Clot nanobody: CDR substitutions at the Trp-Cys-Pro-Asp surface

This site poses a problem of mixed chemistry. Tryptophan and proline offer greasy surface to bury, but arginines crowd one side and acidic residues line another. A binder has to cover the first without stranding charged or polar groups at the edges. The target was the thioredoxin-like protein Clot from Mesangiospermae, and the binder was a nanobody of 118 residues. Structures and binding effects alike were computed, and nothing described here was measured in the laboratory. Residues are numbered sequentially along each chain as shown, so nanobody numbers may differ from standard antibody schemes.

Target sequence: MPLKLLDATISTFDSVFEKFRAEAPKNKANLIVFLADKDPSTSLSWCPDCVRAEPVIYKKLEATADDVALLRAYVGDRPTWRNPVHPWRVDSRFKLTGVPTLVRWENDAIKGRLEDHEAHVERKIDALVAGN

Starting nanobody, the first parent sequence: QVQLVETGGGLVQPGGSLKLSCAASGSIVSSYNVGWYRQAPGKQRELVATMFRDGGTYSEDSVKGRFTISRDNAKNTVYLQMNSLKPEDTAVYYCNALRVRWDFLEYWGQGTQVTVSS

In silico complex, binder last:
């Protein structure tokens, strides 16, 4: 099955997340990945951990036979992320501490979480998708 | 404050080799992703290679197989071994230390010139 992608910025997140939540019961797994924005000059994330993790995440999710949704939430540029009261750092649902962060969204809550040093690890992505 | 000092740049002929060093103040190499960026004349700065905190590495496709990033934690230093150099590798090479957790910190070195020319 094709991977269902949604993309959100800080300003669009509320409306995109509502769609994500509404569609969630239709999918085997629903994931959110928080990512550093792409550097305009290189078309690569400004955060090297995201550069390493993104292709692995997409490869693993696109290879699955199940319906999977991925919401890509872009945290903004370096100055935006540097703000200690960044909306997703202070949001009680997410309490974001780094990028990339890959989460499984289930029963209207986070049920699994890979931090920045883990989000590129294939077996951990597989386990997260499976609900383990 | 962290200070980063690059050394090892210079003039080299095509096919030659150089080894860049990025020495950091304090014991921070294992706490930050430490990487190399380069900026050629008239171009924007681009990522070349990264040494991740966990010891993993990333190299941009244009340098993969030719450049190798390594670190020596005891000396708090990250290296970029550059082999099979080409004229298009000509640039100022900058060291960057980046920590993007809840306490965002980023430091840049002053740069070292690499010129590949016959």
């Amino acid at each position: 099955m094709p991977l269902k992608l949604l993309d959100a910025t800080i300003s669009t997140f509320d409306s995109v997340f509502e769609k994500f939540r509404a569609e969630a019961p239709k999918n085997k797994a629903n994931l959110i990945v928080f990512l550093a924005d792409k550097d305009p000059s290189t078309s690569l994330s400004w955060c090297p951990d995201c550069v390493r993790a993104e292709p692995v995440i997409y490869k693993k999710l696109e290879a699955t036979a199940d319906d999977v949704a991925l919401l890509r939430a872009y945290v903004g540029d370096r100055p935006t992320w540097r703000n200690p009261v960044h909306p997703w750092r202070v949001d009680s649902r997410f309490k974001l501490t780094g990028v990339p962060t890959l989460v499984r969204w289930e029963n209207d809550a986070i049920k699994g979480r890979l931090e920045d040093h883990e989000a590129h690890v294939e077996r951990k992505i597989d386990a997260l998708v499976a609900g383990n | 404050q962290v200070q980063l000092v690059e050394t090892g740049g210079g003039l080299v002929q095509p096919g030659g080799s150089l080894k860049l060093s990025c020495a950091a103040s304090g014991s921070i190499v294992s706490s930050y992703n430490v990487g190399w960026y380069r900026q050629a004349p008239g171009k924007q700065r681009e990522l070349v290679a990264t040494m991740f905190r966990d010891g993993g590495t990333y190299s941009e496709d244009s340098v993969k197989g030719r450049f190798t990033i390594s670190r020596d934690n005891a000396k708090n230093t990250v290296y970029l071994q550059m082999n099979s150099l080409k004229p298009e590798d000509t640039a100022v090479y900058y060291c960057n230390a980046l920590r993007v957790r809840w306490d965002f910190l980023e430091y840049w070195g002053q740069g070292t010139q690499v010129t590949v020319s016959s």

In the starting model, CDR2 lay over the target's Pro48, Asp49, Val51 and Arg52. CDR3 ran past Trp46, Trp81 and the target's arginines towards Thr97, Glu115 and Asp116. Each mutant below was compared with the parent sequence of the moment.

1. The first mutant carried Arg101 to Phe, in CDR3. The substitution was predicted to diminish binding. Arg101 had formed salt bridges with the target's Glu115 and Asp116 and a hydrogen bond to Thr97, whereas Phe101 only grazed Thr97. Nearby, the binder's Val100 lost its contacts with Trp46, Cys47 and Trp81. A likely reason is that a greasy ring with no polar group suits these polar and acidic neighbours poorly. The parent sequence was kept.

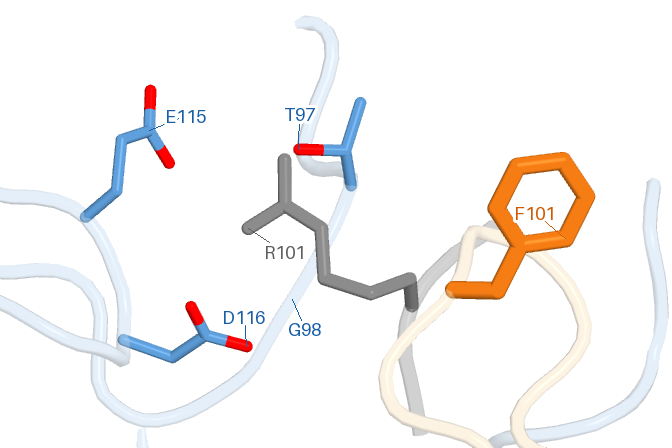
Arg101 to Phe, with the old side chain in gray, the new one in orange and the target's Thr97, Gly98, Glu115 and Asp116 in blue. Dashes in these pictures mark polar contacts in a single prediction; the text goes by what most predictions agree on, which may be fewer bonds.

2. Next came Leu98 to Asp, also in CDR3. Predicted affinity fell, and the parent sequence stayed as it was. Leu98 had sat loosely near the target's Trp46 and Pro48. Asp98 instead formed salt bridges with Arg78 and Arg82, while the binder's Arg101 lost its salt bridge with Asp116 and Gln44 lost its contact with Ser41. The new charge pairs apparently did not repay the loss of a greasy side chain here.

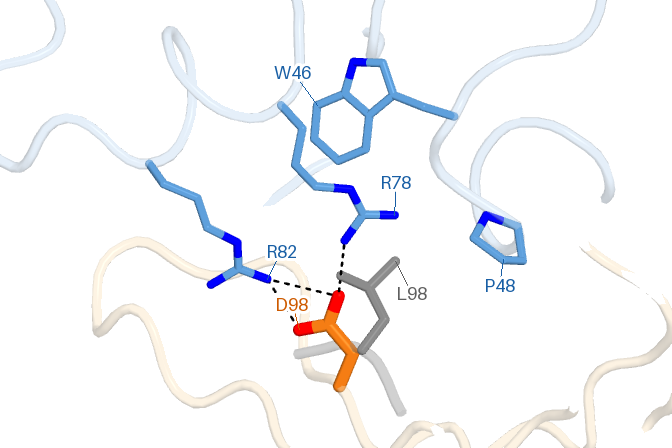
Leu98 to Asp beside the target's Trp46, Pro48, Arg78 and Arg82.

3. In CDR1, Asn33 was changed to Asp. The modelled interaction got weaker, so this substitution was not carried forward. Asn33 had made a hydrogen bond to the target's Asp49; Asp33 placed a second negative charge close to it. Repulsion between like charges is the probable cause.

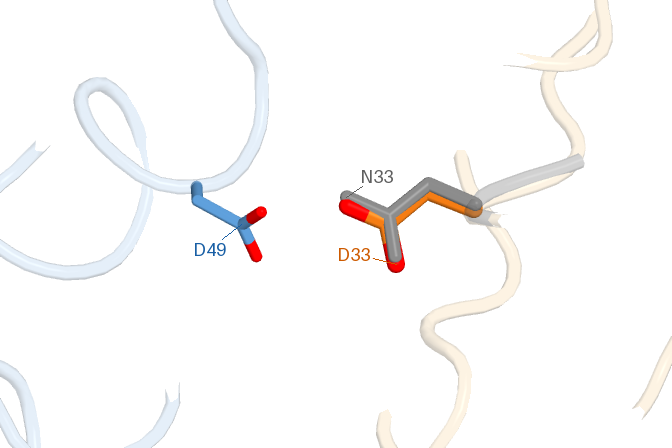
Asn33 to Asp facing the target's Asp49.

4. This mutant carried Leu98 to Met. Predicted binding was stronger, and Met98 entered the parent sequence. Where Leu98 had made only loose contact, Met98 packed against the target's Trp46 and Pro48, and the binder's Trp102 now also rested on Thr97. Methionine is longer and more flexible than leucine while still greasy, which may explain the better cover.

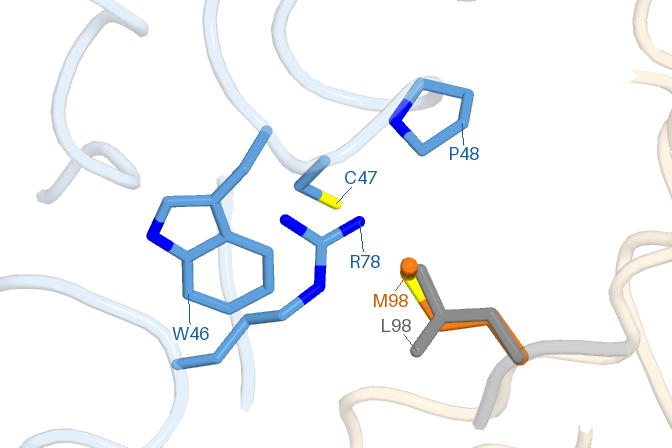
Leu98 to Met near the target's Trp46, Cys47, Pro48 and Arg78.

5. Phe104 to Trp enlarged an aromatic side chain in CDR3. It was predicted to be severely damaging, and the parent sequence was retained. Both rings packed against the target's Trp46, Arg78, Trp81 and Arg82, so the loss did not show at position 104 itself. It showed next door: Met98 and Val100 came away from Trp46, and Val100 lost its backbone hydrogen bond to Trp81. The bulkier ring may have pushed its neighbours out of place.

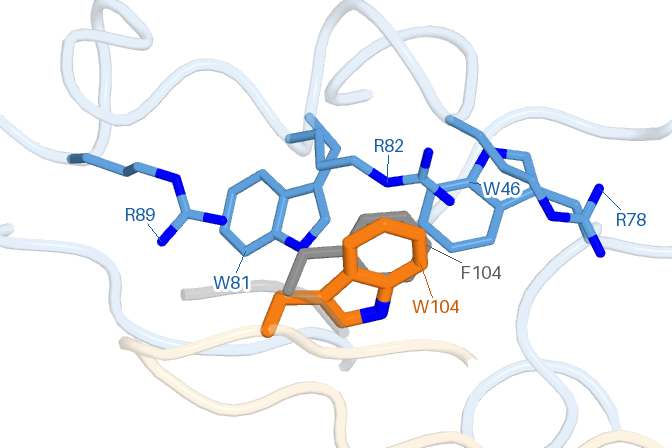
Phe104 to Trp among the target's Trp46, Arg78, Trp81, Arg82 and Arg89.

6. The substitution here was Trp102 to Tyr, in CDR3. It was predicted to boost binding and became part of the parent sequence. Tyr102 kept everything Trp102 had: backbone hydrogen bonds with the target's Arg89 and Thr97, and side-chain packing on Thr97. The visible change was in the binder's Arg101, which now packed on Thr97 and Gly98. The smaller ring may have left it more room, though the contacts give only a thin explanation.

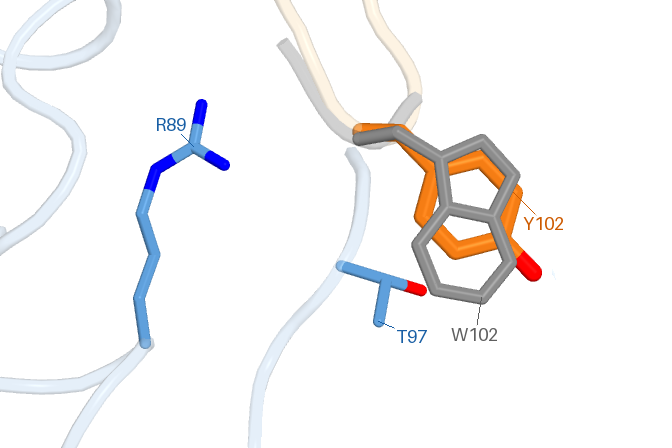
Trp102 to Tyr beside the target's Arg89 and Thr97.

7. In CDR2, Phe52 was replaced by Leu. Predicted affinity fell sharply, and Phe52 was kept. The phenylalanine had packed on the target's Pro48, Asp49 and Arg52; Leu52 still touched Pro48 and Arg52 but not Asp49. Arg101 of the binder also lost its packing on Asp116. Leucine is greasy but not aromatic, and its smaller side chain probably covered this patch less well.

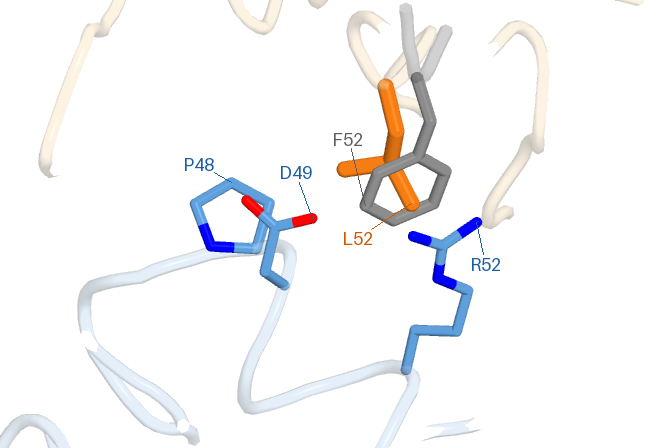
Phe52 to Leu over the target's Pro48, Asp49 and Arg52, in the parent carrying Met98 and Tyr102.

8. Glu106 to Trp, near the end of CDR3, was the next substitution. The modelled interaction got much weaker, and the parent sequence did not change. Glu106 had both packed on the target's Arg78 and formed a salt bridge with it; Trp106 kept only the packing. Some contacts appeared elsewhere, including backbone hydrogen bonds from Asp103 to Arg82 and from Phe104 to Arg78, but Val100 lost its contacts with Trp46, Cys47 and Trp81. Losing the negative charge opposite an arginine is a plausible part of the cause.

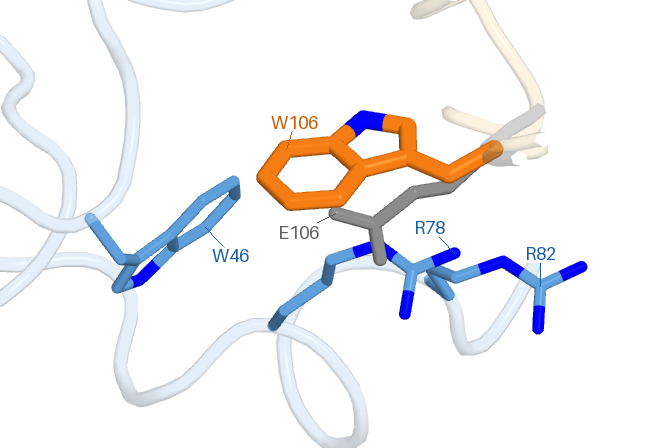
Glu106 to Trp near the target's Trp46, Arg78 and Arg82.

9. Four substitutions came together in this mutant: Ile28 to Pro in CDR1, Tyr58 to Trp in CDR2, and Arg101 to His and Tyr102 to Gly in CDR3. The set was predicted to be advantageous, and all four joined the parent sequence. Residue 28 had no steady contact with the target before or after. Trp58 kept the packing on Val51 and added Leu44. His101 gave up the salt bridges with Glu115 and Asp116 but formed hydrogen bonds to Thr97 and Asp116. Gly102 lost its side-chain packing on Thr97 yet kept the backbone hydrogen bonds with Thr97 and Arg89. The binder's Leu47 now touched Pro48. The gain belongs to the set and cannot be assigned to one member.

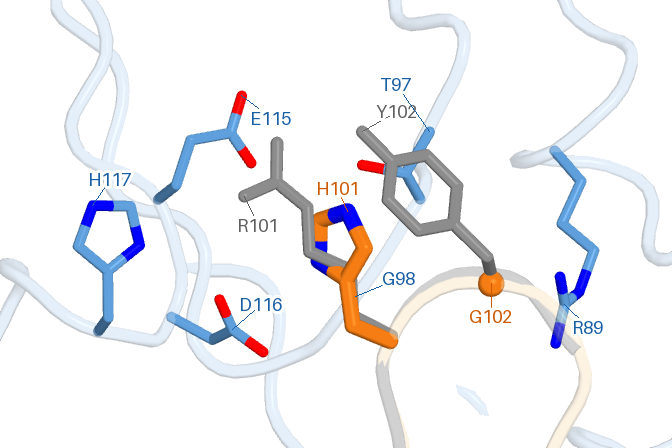
Arg101 to His and Tyr102 to Gly, with the target's Arg89, Thr97, Gly98, Glu115, Asp116 and His117.

10. Another four-part mutant combined Thr50 to Val and Asp54 to Thr in CDR2 with Gly102 to Gln and Phe104 to Tyr in CDR3. Predicted binding was weaker, and none of the four was kept. Val50 still packed on the target's Pro48, and Gln102 kept the backbone hydrogen bonds. Thr54, however, lost the salt bridge that Asp54 had made with Arg52. Tyr104 gained a hydrogen bond to Arg78 but lost its packing on Trp81. Either loss might have contributed; the combination does not separate them.

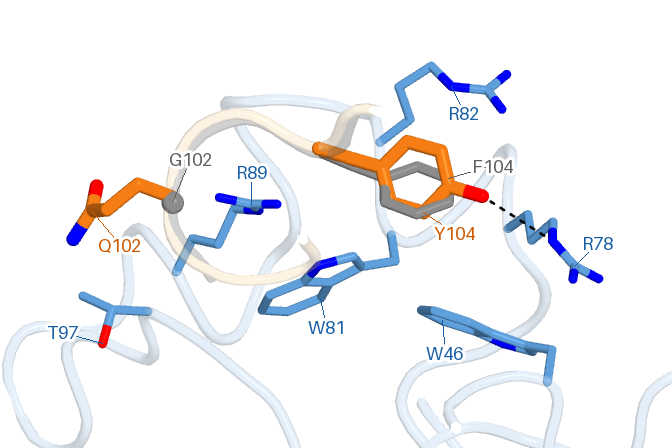
Gly102 to Gln and Phe104 to Tyr near the target's Trp46, Arg78, Trp81, Arg82, Arg89 and Thr97.

11. His101 to Arg restored the original residue in the newer background. Predicted affinity was essentially unchanged, and His101 was kept. Arg101 regained salt bridges with the target's Glu115 and Asp116 and kept a hydrogen bond to Thr97, but the binder's Met98 lost its packing on Trp46. Histidine alone therefore does not appear to account for the gain of the four-part set that introduced it.

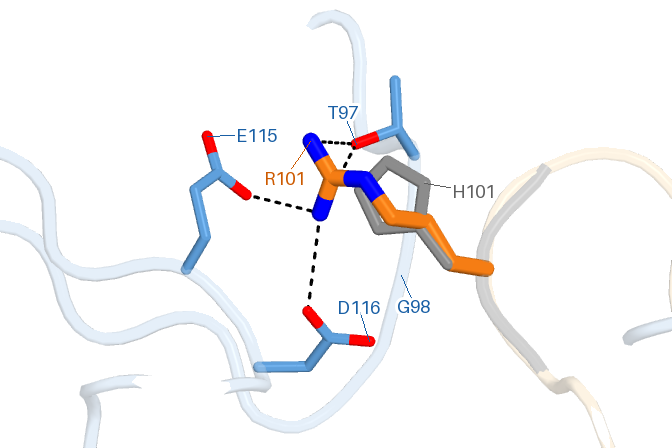
His101 to Arg beside the target's Thr97, Gly98, Glu115 and Asp116.

12. Phe52 to Tyr added a hydroxyl group to the CDR2 ring. It was predicted to be tolerated, with no clear change, and the parent sequence stood. Tyr52 kept the packing on the target's Pro48, Asp49 and Arg52 and added a side-chain hydrogen bond to the backbone of Pro48, while the binder's Leu47 lost its contact with Pro48. Keeping the aromatic ring probably mattered more than the extra polar group.

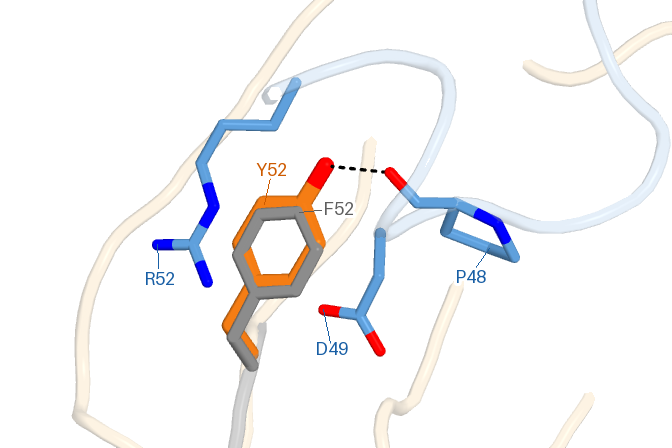
Phe52 to Tyr over the target's Pro48, Asp49 and Arg52.

13. At the centre of CDR3, Val100 was changed to Tyr. The substitution was predicted to diminish binding and was dropped. Val100 had packed on the target's Trp46, Cys47 and Trp81. Tyr100 kept the first two, reached Pro48 and formed hydrogen bonds with Asp49, but lost its packing on Trp81. The backbone hydrogen bond to Trp81 survived. On paper this looks like a richer set of contacts, so they do not explain the result; the much larger side chain may simply have fitted less well.

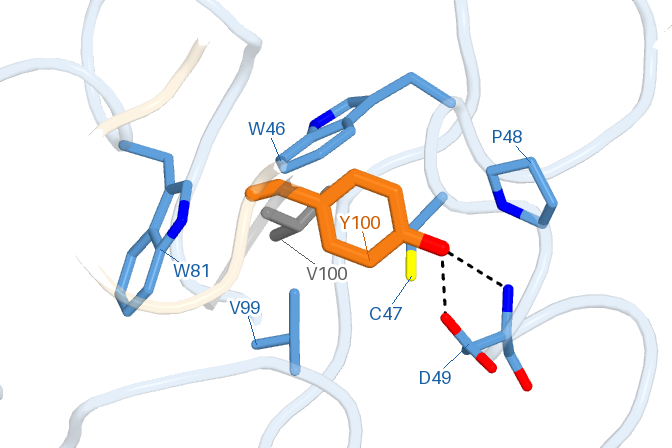
Val100 to Tyr among the target's Trp46, Cys47, Pro48, Asp49, Trp81 and Val99.

14. Phe52 to Asn put a small polar side chain in CDR2. Predicted binding was far weaker, and Phe52 remained. Asn52 made a hydrogen bond to the target's Asp49 but lost the packing on Pro48, Asp49 and Arg52. His101 also lost its hydrogen bond to Asp116. One polar contact was apparently a poor exchange for a buried ring.

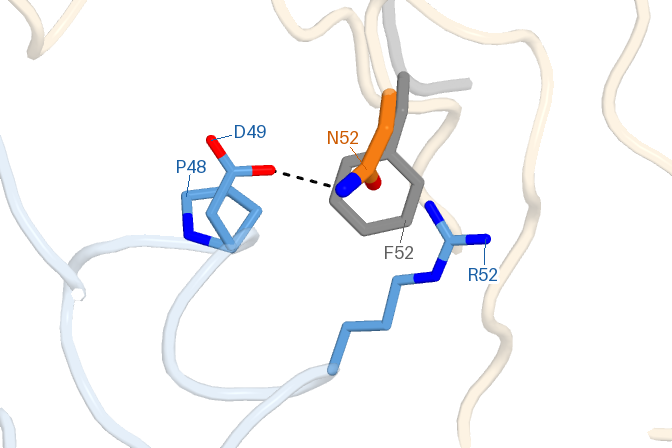
Phe52 to Asn near the target's Pro48, Asp49 and Arg52.

15. Val100 to Gly removed the side chain at the centre of CDR3. It was predicted to be highly damaging, and the parent sequence was unchanged. The packing on the target's Trp46, Cys47 and Trp81 disappeared, as did the backbone hydrogen bond to Trp81. Met98 came off Trp46, and His101 lost its contacts with Thr97. Glycine has no side chain to fill the space, and its flexibility may also have loosened the loop.

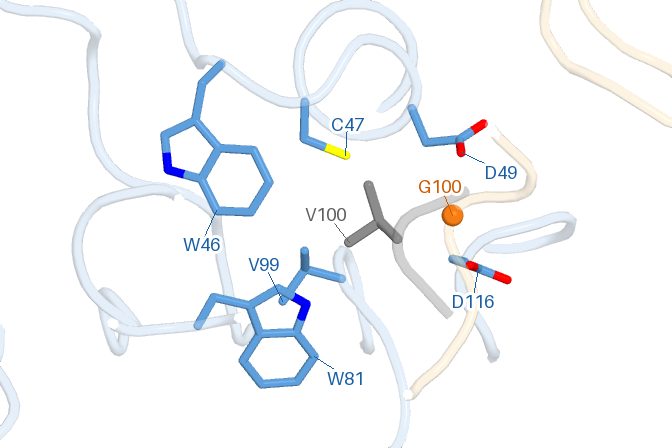
Val100 to Gly near the target's Trp46, Cys47, Asp49, Trp81, Val99 and Asp116.

16. Phe52 to Leu appeared again, this time in the background carrying Trp58, His101 and Gly102. Predicted affinity fell once more, though less steeply than before, and Phe52 was kept. Leu52 still packed on the target's Pro48, Asp49 and Arg52; the only listed loss was Leu47's contact with Pro48. Similar neighbours did not mean an equal interaction, perhaps because leucine lacks the aromatic ring.

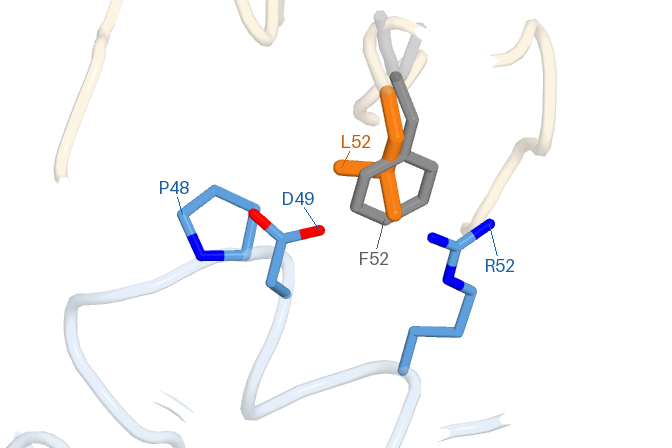
Phe52 to Leu over the target's Pro48, Asp49 and Arg52, in the parent carrying Trp58, His101 and Gly102.

17. His101 to Ser shortened the side chain at the edge of CDR3. The modelled interaction held about level, and His101 stayed. Ser101 kept a hydrogen bond to the target's Asp116 but lost the contacts with Thr97, and Met98 lost its packing on Trp46. A small polar group seems to be enough at this position.

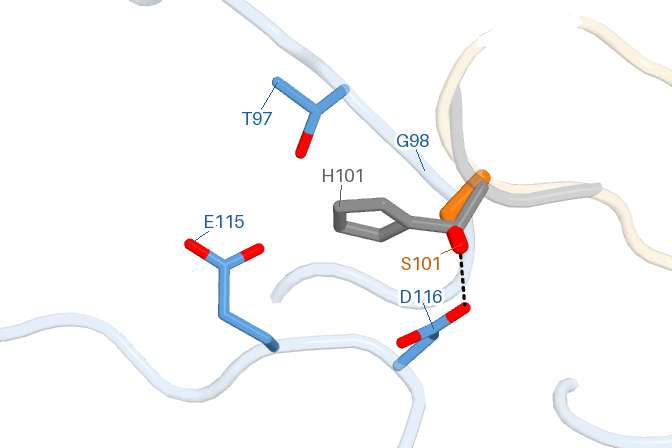
His101 to Ser near the target's Thr97, Gly98, Glu115 and Asp116.

18. Phe52 to Asp placed a negative charge in CDR2. The substitution was predicted to weaken binding greatly, and the parent sequence was retained. Asp52 formed a salt bridge with the target's Arg52, but the binder's Asp54 lost its own bridge to that residue. Asp52 also sat close to the target's Asp49, and His101 lost its hydrogen bond to Asp116. Loss of the ring and repulsion from Asp49 probably both counted.

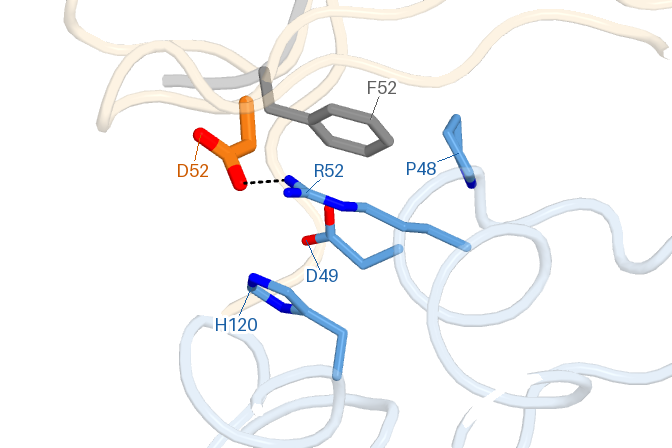
Phe52 to Asp near the target's Pro48, Asp49, Arg52 and His120.

The best design overall was the parent sequence left after mutant 9. It differed from the starting nanobody by Pro28, Trp58, Met98, His101 and Gly102, and its predicted binding was much stronger than the start's.

Final nanobody: QVQLVETGGGLVQPGGSLKLSCAASGSPVSSYNVGWYRQAPGKQRELVATMFRDGGTWSEDSVKGRFTISRDNAKNTVYLQMNSLKPEDTAVYYCNAMRVHGDFLEYWGQGTQVTVSS

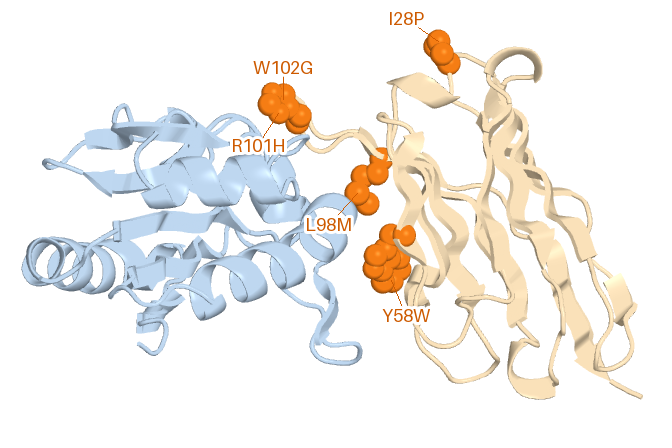
The whole final complex, with the target in pale blue, the binder in pale orange and the side chains that differ from the start as orange spheres.

What this target wants from a binder

The predictions favor a greasy, well-fitted core with matched polar groups around it. At position 52, over the target's Pro48, Asp49 and Arg52, they favor an aromatic ring: Phe and Tyr were about equal, Leu was worse in both backgrounds, and Asn and Asp were far worse. At 98, flexible, greasy Met was preferred to Leu, and Asp was unfavorable despite its salt bridges. At 100, against Trp46, Cys47 and Trp81, medium-sized Val was preferred to both the larger Tyr and the empty Gly. At 104, Phe is the safe choice; Trp was very damaging, while Tyr was seen only within a losing set.

Around that core, charge should be matched. Asn33 suits the target's Asp49 better than Asp does, and Glu106 suits Arg78 better than Trp does. Asp54 pairs with Arg52, but its value was never isolated. Position 101, near Thr97 and Asp116, accepted Arg, His or Ser about equally in the later background, whereas Phe was unfavorable in the starting one. At 102 the backbone hydrogen bonds persisted through every change; Tyr was preferred to Trp, but Gly and Gln were only seen in combinations. Trp58 and Pro28 also arrived in a set, so their separate worth remains open.

The main things to avoid are negative charge beside Asp49, polar replacements for the ring at 52, and extra bulk at 100 or 104. A new hydrogen bond or salt bridge is not by itself a sign of a better design: several mutants gained one and were still predicted to bind less well.